# Side-chain changes in a nanobody against a Paramecium BolA-like protein

Target, the BolA-like protein from Paramecium: MNQIKYSFCKVRNLLLQKLTQDFTPEHLSIINESNLHSVPKGSETHFKITIVSNEFENKSHILRHRSIYQSIDNLKNDYKIHAIQITAKTSNEWQKSTEVNPTPSCRGGSKVKSS

Starting nanobody, numbered sequentially along its chain: EVQLVESGGGVVQPGGSLRLSCAASGSTFPPAVMAWYRQAPGKQRELVALIFRDGTTNSADSVKGRFTISRVNAKDTVYLQMNSLRPEDTALYYCYMLFRRGGVTLEYWGQGTLVTVSS

Modelled complex:
């Protein structure tokens, strides 16, 4: 039972600080999506991360995800994070499309086309 | 080298407002990240709010809805609008900027500006 109300965002804040330091992103959004799953209230087990960094230039999708997981691996293990949905783009890619990867439990994603 | 010049601290009554500002001088390129930290006596320094180059922000839960961070990229300046101030907001507030160029990350801290919320 998590009894500390002021710490229910602790994991999100640790992720924010670590990813900011390691990637100096131009954009970083970290959303706790645990409330979309059958978990206790206040849980921090499911995150949706959007990170835009020029550190991802010339790196494949797989390599970007690997570098992100390497950055936060200790946090993921120490805090029992169950799922992380990652959208990792360069600044140029972000300017062309702000579409993020859908959450797996979502009804086909949250993609919005502005054509 | 880069110097951070802070202003806006002072003494205010509970429920009052202050606006902090911090500008970078001597920089040859814009900061990637700007932030405000605070340190109350006897406590560790903590992040208050952070803003990325595209305007995306993150704030500590204790200040959400009361404090708003903003930046003006053309001036390398960051602001913190502090509303509904409480005695627990009393602290030395530090400007923080993170610069990245050529794979090198450089951190700069201001000297701090004191905010006192009278009890």
């Amino acid at each position: 039972m998590n009894q500390i109300k002021y710490s229910f965002c602790k994991v999100r804040n640790l992720l924010l600080q670590k990813l900011t330091q390691d990637f100096t992103p131009e954009h970083l959004s970290i959303i706790n999506e645990s409330n979309l799953h059958s978990v206790p209230k206040g849980s921090e087990t499911h995150f949706k991360i959007t990170i835009v960094s020029n550190e991802f230039e010339n790196k494949s999708h797989i390599l970007r995800h690997r570098s992100i997981y390497q950055s936060i691996d200790n946090l993921k293990n120490d805090y029992k994070i169950h799922a992380i949905q990652i959208t990792a783009k360069t600044s140029n890619e972000w300017q062309k499309s702000t579409e993020v990867n859908p959450t797996p439990s979502c009804r086909g994603g949250s993609k919005v086309k502005s054509s | 080298e880069v110097q951070l010049v802070e202003s806006g601290g002072g003494v205010v009554q509970p429920g009052g407002s202050l606006r902090l500002s911090c500008a970078a001088s001597g920089s040859t390129f814009p900061p990637a990240v700007m932030a405000w930290y605070r340190q109350a006596p006897g406590k560790q320094r903590e992040l208050v709010a952070l803003i990325f180059r595209d305007g995306t922000t993150n704030s500590a839960d204790s200040v959400k809805g009361r404090f708003t961070i903003s930046r003006v990229n053309a001036k390398d300046t960051v602001y913190l609008q502090m509303n509904s101030l409480r005695p627990e907001d009393t602290a030395l507030y530090y400007c923080y900027m993170l610069f990245r160029r050529g794979g090198v990350t450089l951190e700069y801290w201001g000297q701090g500006t004191l905010v006192t919320v009278s009890s």

Every structure and binding effect described here was predicted by computation, not measured.

## Trial 1: Asp54 to Tyr, Asn58 to Phe, Arg100 to His

This variant underperformed in silico against the starting design, which remained the template (the best design so far). In the template, CDR2 residues Asp54 and Asn58 hydrogen-bonded to target His27 and Arg12, respectively, while Arg100 in CDR3 formed a salt bridge with target Glu55. The variant could not be placed reliably, but its rings may have been poor substitutes for these polar groups.

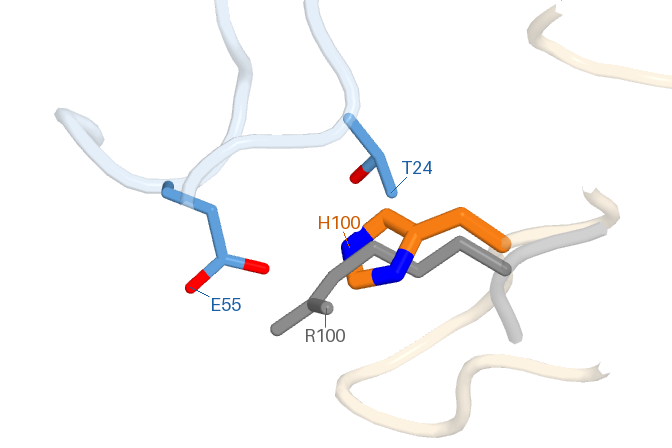
Arg100 to His, overlaid on the template's pose near target Thr24 and Glu55, with the old side chain gray, the new one orange and target residues blue. These views use one predicted model apiece and draw its polar contacts as dashes; only those that persist from model to model count as bonds in the text.

## Trial 2: Phe52 to Trp, Asp54 to Gln, Arg100 to Lys

Together these changes were predicted to diminish binding, and the template stood. Its CDR2 residue Phe52 lay against the target from Pro25 to Leu28. Each replacement kept some of the original chemistry but altered size or reach. With no dependable model of the complex, the cause stayed unclear.

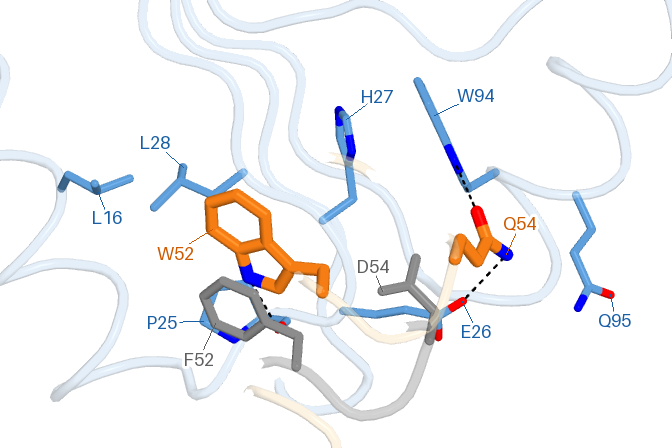
Phe52 to Trp and Asp54 to Gln, with target residues including Pro25 through Leu28.

## Trial 3: Val33 to Tyr, Arg53 to Tyr, Thr56 to Arg

The result was a poorer predicted binder and was set aside. In the template, Val33 of CDR1 touched target Thr20, while in CDR2 Arg53 paired with target Glu26 and Thr56 hydrogen-bonded to target His27. Two small side chains grew and a positive charge moved, but the variant's position was too uncertain to show which mattered.

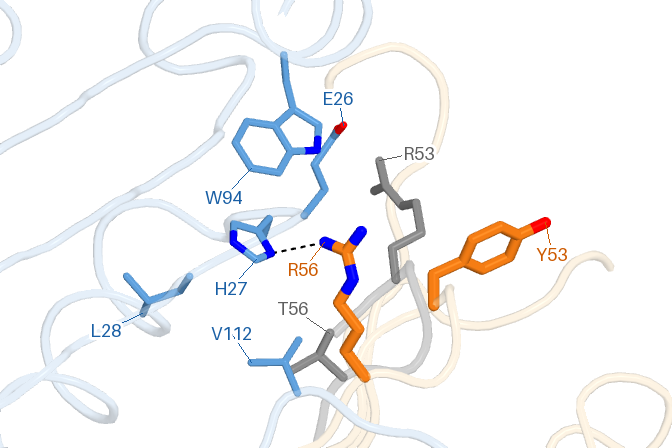
Thr56 to Arg and Arg53 to Tyr, near target Glu26, His27 and Leu28.

## Trial 4: Phe52 to Met, Thr56 to Tyr, Arg100 to Tyr

In silico, this combination underperformed, so the template was kept. No credible binding arrangement emerged. Methionine lacks the flat ring that Phe52 laid against the target's strand, and tyrosine cannot reproduce the salt bridge from Arg100 to target Glu55. Either loss might have contributed.

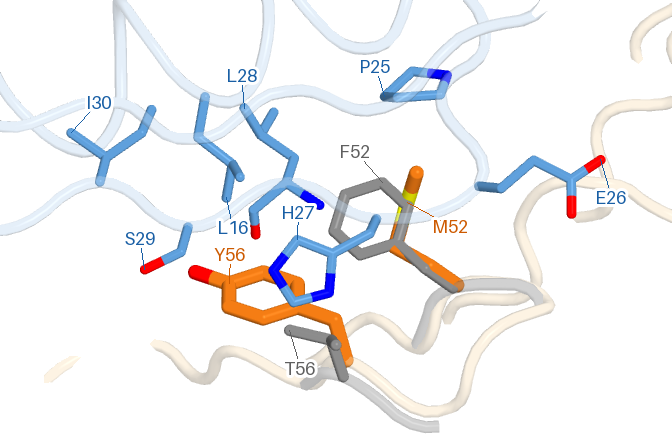
Phe52 to Met and Thr56 to Tyr, overlaid on the template's pose near target Pro25 through Ile30.

## Trial 5: Pro30 to Thr, Arg53 to Leu, Gly102 to Asp

Predicted binding was essentially unchanged, and the template stayed. Neither Pro30 in CDR1 nor Gly102 in CDR3 had touched the target consistently. Leucine could not keep the salt bridge from Arg53 to target Glu26, hinting that it was dispensable, although this variant's placement was also unreliable.

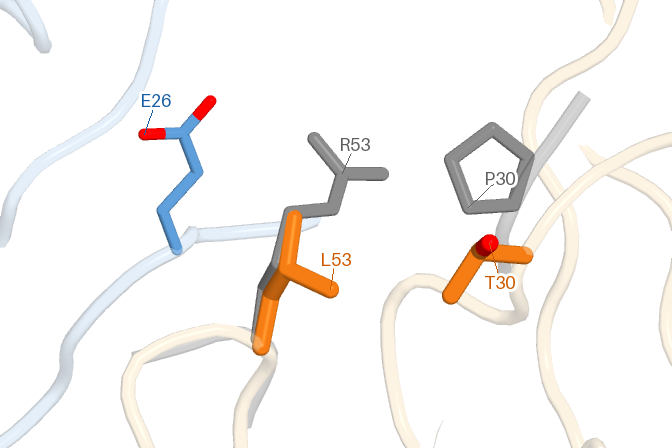
Arg53 to Leu and Pro30 to Thr, shown with target Glu26.

## Trial 6: Val33 to Leu, Arg53 to Ser, Asn58 to Arg

These changes gave a poorer predicted binder and were dropped. The template's Asn58 had hydrogen-bonded to target Arg12 and rested on target Leu16. An arginine there would bring two positive charges together. Repulsion was thus plausible, but no trustworthy structure confirmed it, and the other changes could have shared the blame.

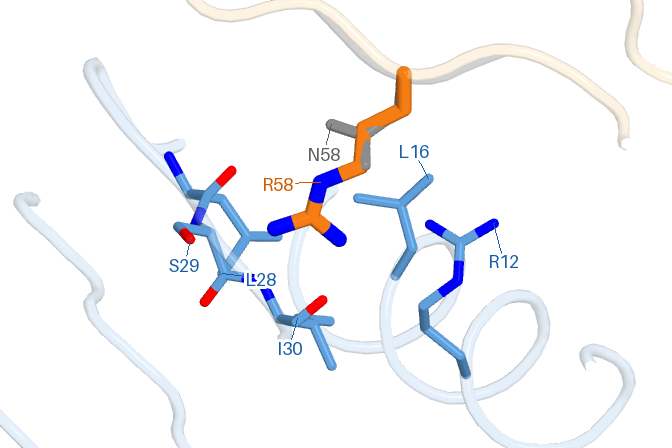
Asn58 to Arg, overlaid on the template's pose near target Arg12, Leu16 and Leu28.

## Trial 7: Phe52 to Leu, Thr56 to Phe

The pair was predicted to diminish binding and was not kept. Leucine offered less surface than Phe52 for covering target Pro25 through Leu28, and phenylalanine lacked the hydroxyl with which Thr56 could bond to target His27. The complex was too ill-defined to separate these possibilities.

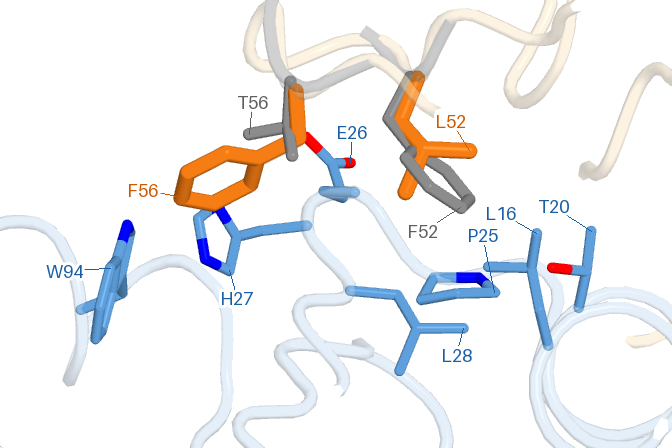
Phe52 to Leu and Thr56 to Phe, overlaid on the template's pose near target Pro25 through Leu28.

## Trial 8: Arg53 to Lys, Asp54 to Ser, Asn58 to Asp

This variant outperformed the template in silico and replaced it. Lys53 gave up the salt bridge to target Glu26, but both it and Ser54 now made backbone-to-backbone hydrogen bonds with that residue. Ser54 also bonded to the Glu26 backbone through its side chain and kept the link to target His27. Asp58 turned the hydrogen bond with target Arg12 into a salt bridge while still resting on Leu16. Closer pairing with the strand and better charge matching may both have helped.

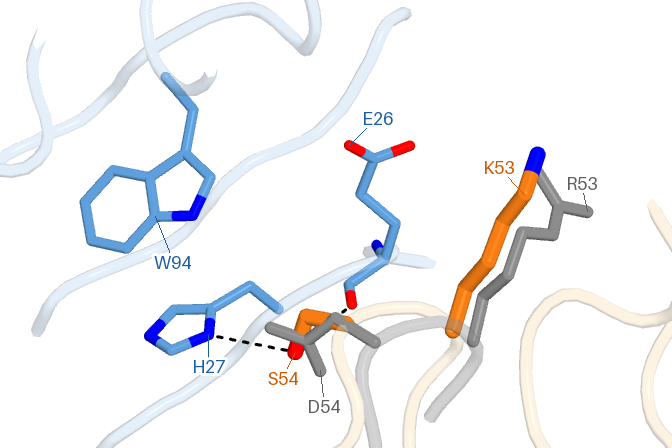
Asp54 to Ser and Arg53 to Lys, beside target Glu26, His27 and Trp94.

## Trial 9: Leu50 to Tyr, Thr56 to Lys

A far poorer predicted binder resulted, and the trial 8 template was retained. Its CDR2 residue Leu50 made a hydrophobic contact with Leu16 on the target's helix, and Thr56 bonded to target His27. Tyrosine may have crowded the helix, or lysine may have suited the strand badly; the variant had no settled position from which to judge.

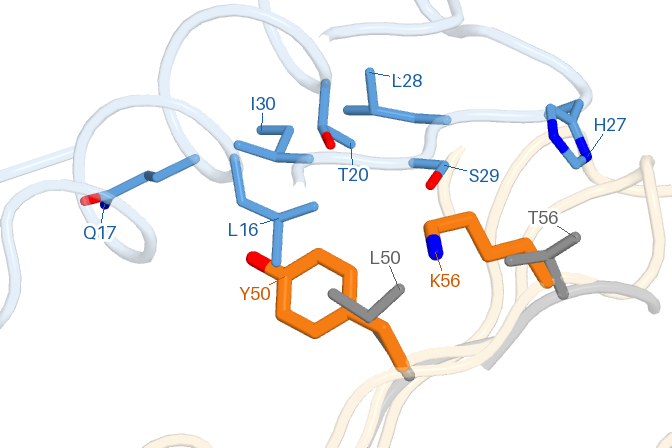
Thr56 to Lys and Leu50 to Tyr, overlaid on the template's pose near target Leu16, Thr20 and His27.

## Trial 10: Thr56 to Ile, Leu98 to Ile, Arg100 to Asn

The variant underperformed by a wide margin in silico and was discarded. In the template, Leu98 of CDR3 lay against target Thr20 and Thr24. Its replacement altered only shape, whereas the other changes removed the hydroxyl facing target His27 and the charge facing target Glu55. Those polar losses were possible causes, though no reliable complex was obtained.

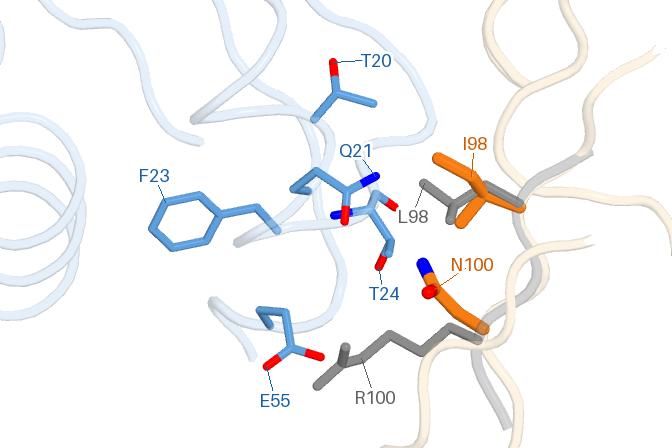
Arg100 to Asn and Leu98 to Ile, overlaid on the template's pose near target Thr20, Thr24 and Glu55.

## Trial 11: Pro30 to Thr, Ala32 to Asn

These CDR1 changes were predicted to boost binding and entered the template. Ala32 had merely rested against target Thr24; Asn32 kept that contact and added a hydrogen bond to its backbone. The nanobody shifted, and its Thr105 in CDR3 also bonded to Thr24. Thr30, like the proline, made no lasting contact. The new amide was the likelier contributor, although an effect of position 30 on loop shape was not excluded.

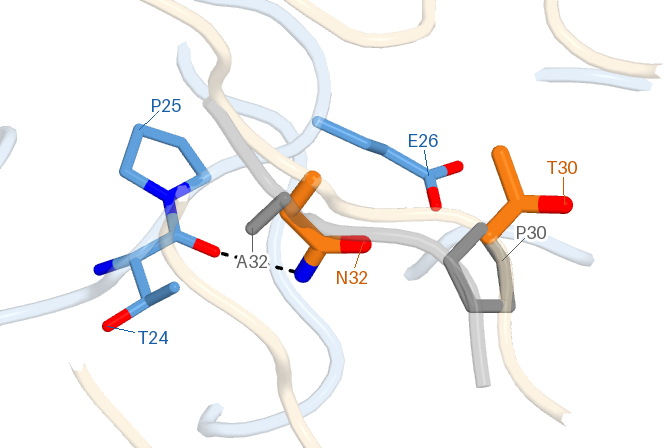
Ala32 to Asn and Pro30 to Thr, with target Thr24, Pro25 and Glu26.

## Trial 12: Phe52 to Lys, Gly103 to Lys

Binding was predicted to diminish sharply, leaving the trial 11 template in place. Gly103 in CDR3 had only grazed target Glu55, whereas Phe52 covered target Pro25 through Leu28. Exchanging that ring for a flexible, charged chain was the more obvious suspect, but the variant could not be positioned well enough to check.

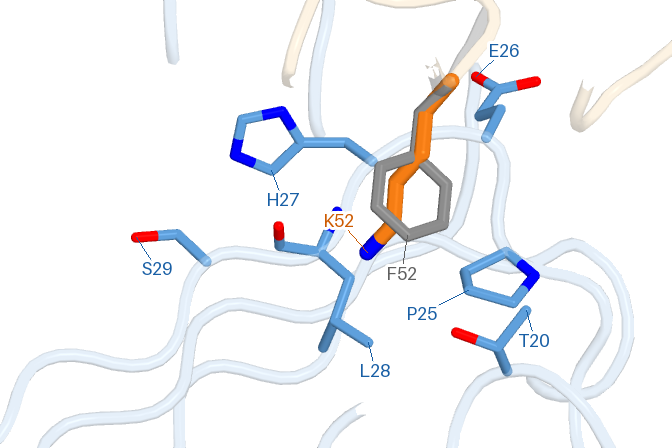
Phe52 to Lys, overlaid on the template's pose near target Pro25 through Leu28.

## Trial 13: Phe52 to Tyr, Arg100 to Tyr, Glu107 to Leu

This was a much poorer predicted binder, and the template stood. Glu107 in CDR3 had only brushed target Met1 and Asn2. The other changes added a hydroxyl to the ring against the target's strand and again removed the charge paired with target Glu55. Either might have been costly, but no convincing complex formed in the model.

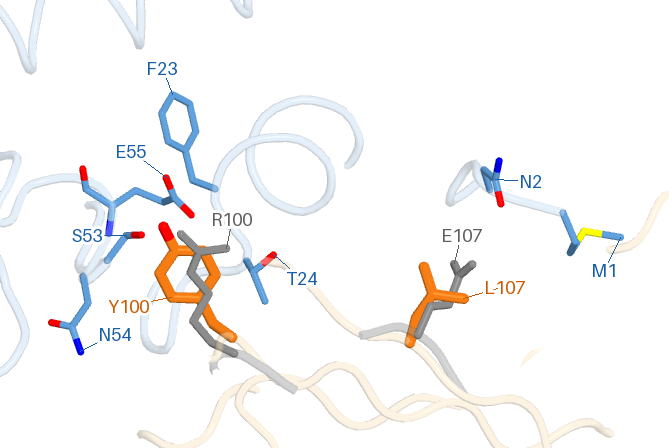
Arg100 to Tyr and Glu107 to Leu, overlaid on the template's pose near target Met1, Asn2, Thr24 and Glu55.

## Trial 14: Phe29 to Ser, Leu98 to Ala, Thr105 to Asn

The changes yielded a better predicted binder, which became the template. Position 29 in CDR1 had no steady contact before or after. Ala98 only grazed target Thr24, where leucine had packed. Asn105 still rested on Thr24, but its hydrogen bond now went to target Glu55.

The nanobody also shifted, bringing its framework onto the target's helix: binder Tyr37 met Gln17 and hydrogen-bonded to Gln21, while binder Leu47 reached Leu16. Removing bulk at position 98 may have allowed this approach, although that change was not tested alone.

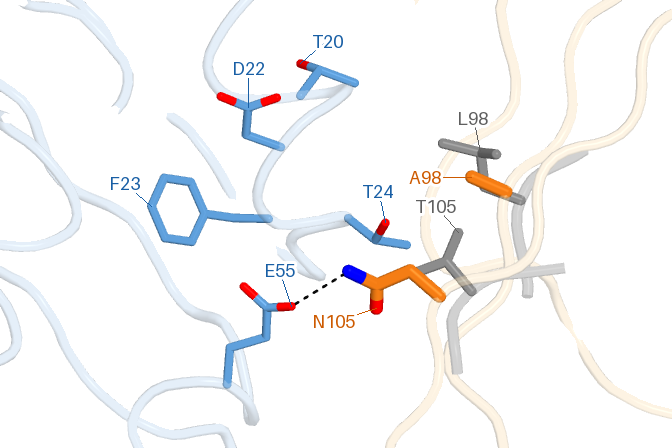
Thr105 to Asn and Leu98 to Ala, near target Thr20, Thr24 and Glu55.

## Trial 15: Leu50 to Ile, Thr56 to Tyr, Asn105 to Asp

The variant roughly matched the template in silico and was not adopted. Ile50 kept contact with target Thr20 but lost Leu16. Tyr56 traded the hydrogen bond to target His27 for broader packing on His27, Leu28 and Ser29. Asp105 bonded to target Thr24 instead of Glu55, whose negative charge it shared. Gains and losses may have cancelled, and position 56 evidently could hold a ring in this setting.

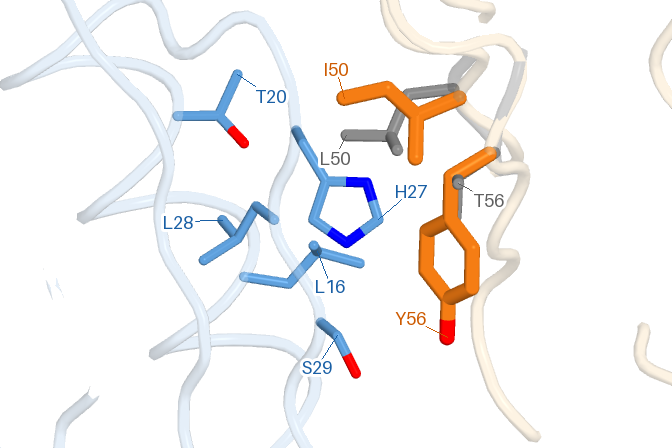
Thr56 to Tyr and Leu50 to Ile, with target Leu16, Thr20, His27, Leu28 and Ser29.

## Trial 16: Asn32 to Lys, Asn105 to Thr

This pair underperformed in silico and was rejected. Lys32 kept the bond to the backbone of target Thr24 and gained a bond to its side chain, but Thr105 did not reach for target Glu55 as asparagine had. Binder Lys53 and Arg100 gained salt bridges with target Glu26 and Glu57, respectively. However, binder Val33 left target Thr20, Tyr37 lost its bond to target Gln21, and Arg100 stopped packing on Glu55. These losses apparently outweighed the new charge pairs.

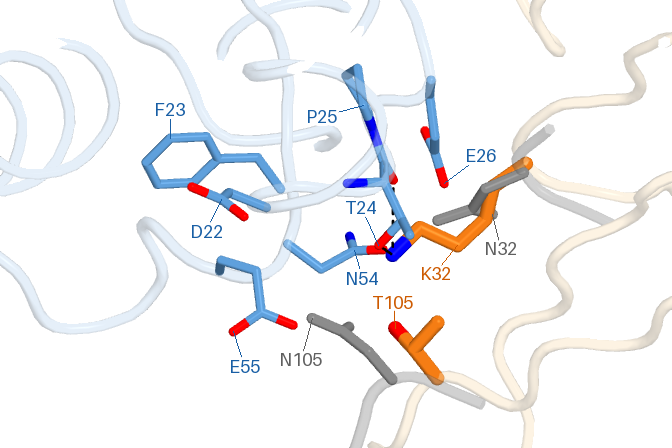
Asn32 to Lys and Asn105 to Thr, with target residues including Thr24, Glu26 and Glu55.

## Trial 17: Val104 to Arg, Glu107 to Gln

Predicted binding stayed about level, so the template was kept. Position 104 in CDR3 had no consistent contact as either residue. Gln107 hydrogen-bonded to the backbone of target Gln21, a residue the glutamate had only skimmed. Binder Val33 and Ala98 added packing on target Pro25 and Thr24, respectively. The contacts did not explain why these additions brought no clear gain.

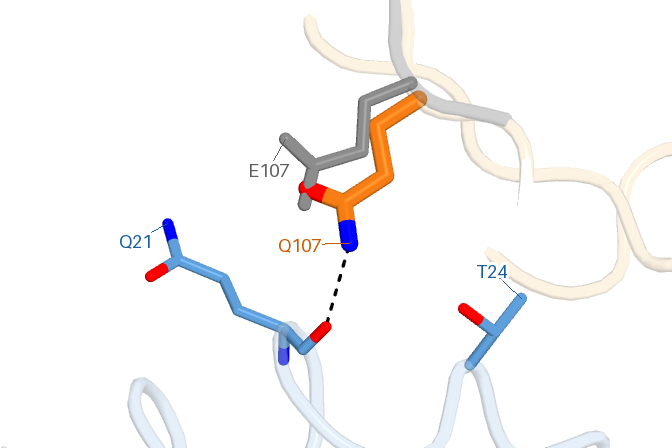
Glu107 to Gln, beside target Gln21 and Thr24.

## Trial 18: Phe52 to Leu, Ser54 to Asp

The changes were predicted to diminish binding and were not carried forward. Leu52 still touched target Glu26 through Leu28 but lost Pro25. Asp54 kept its backbone pairing with Glu26 and its bond to His27, yet lacked serine's side-chain bond to the Glu26 backbone. Binder Lys53 lost its backbone pairing too, and CDR3 lost some packing. A smaller hydrophobic group and an acid beside Glu26 probably loosened the fit to the strand.

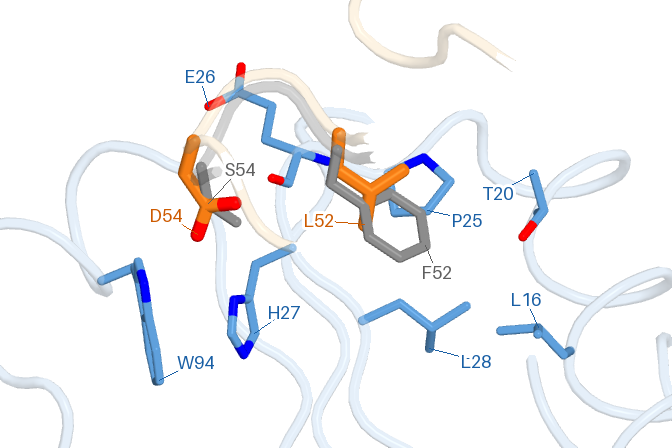
Phe52 to Leu and Ser54 to Asp, with target residues including Pro25 through Leu28.

## The final design

The trial 14 template was the best overall, a far better predicted binder than the starting nanobody, with a confidently modelled interface. It carried the changes from trials 8, 11 and 14.

Final sequence: EVQLVESGGGVVQPGGSLRLSCAASGSTSTPNVMAWYRQAPGKQRELVALIFKSGTTDSADSVKGRFTISRVNAKDTVYLQMNSLRPEDTALYYCYMAFRRGGVNLEYWGQGTLVTVSS

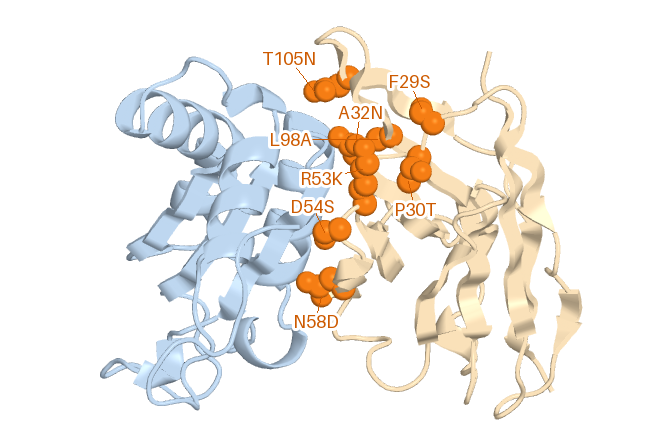
The final complex, with the target pale blue, the binder pale orange and side chains that differ from the start as orange spheres.

## What the predictions favor for this target

Along target Pro25 through Leu28, the predictions favored phenylalanine at binder position 52, backbone pairing with Glu26 from positions 53 and 54, and a small hydroxyl side chain at 54. Thr56 bonded to target His27, though tyrosine was tolerated in one combination. At target Thr24, they favored a hydrogen-bond partner for the backbone, supplied by binder Asn32.

On the target's helix, the preferred design placed binder Val33, Leu47 and Leu50 over Leu16 and Thr20, with Tyr37 bonding to Gln21 and a small residue at 98. Complementary charges flanked this area: binder Asp58 and Asp61 faced target Arg12, while binder Arg100, supported by the neutral amide of Asn105, faced target Glu55.

The predictions argued against replacing Phe52 or Arg100, since every variant that did so underperformed, and more tentatively against a positive charge at 58 or a bulky ring at 50. All changes came in groups, so these preferences remain inferences. Extra salt bridges did not appear to repay lost contact with the helix.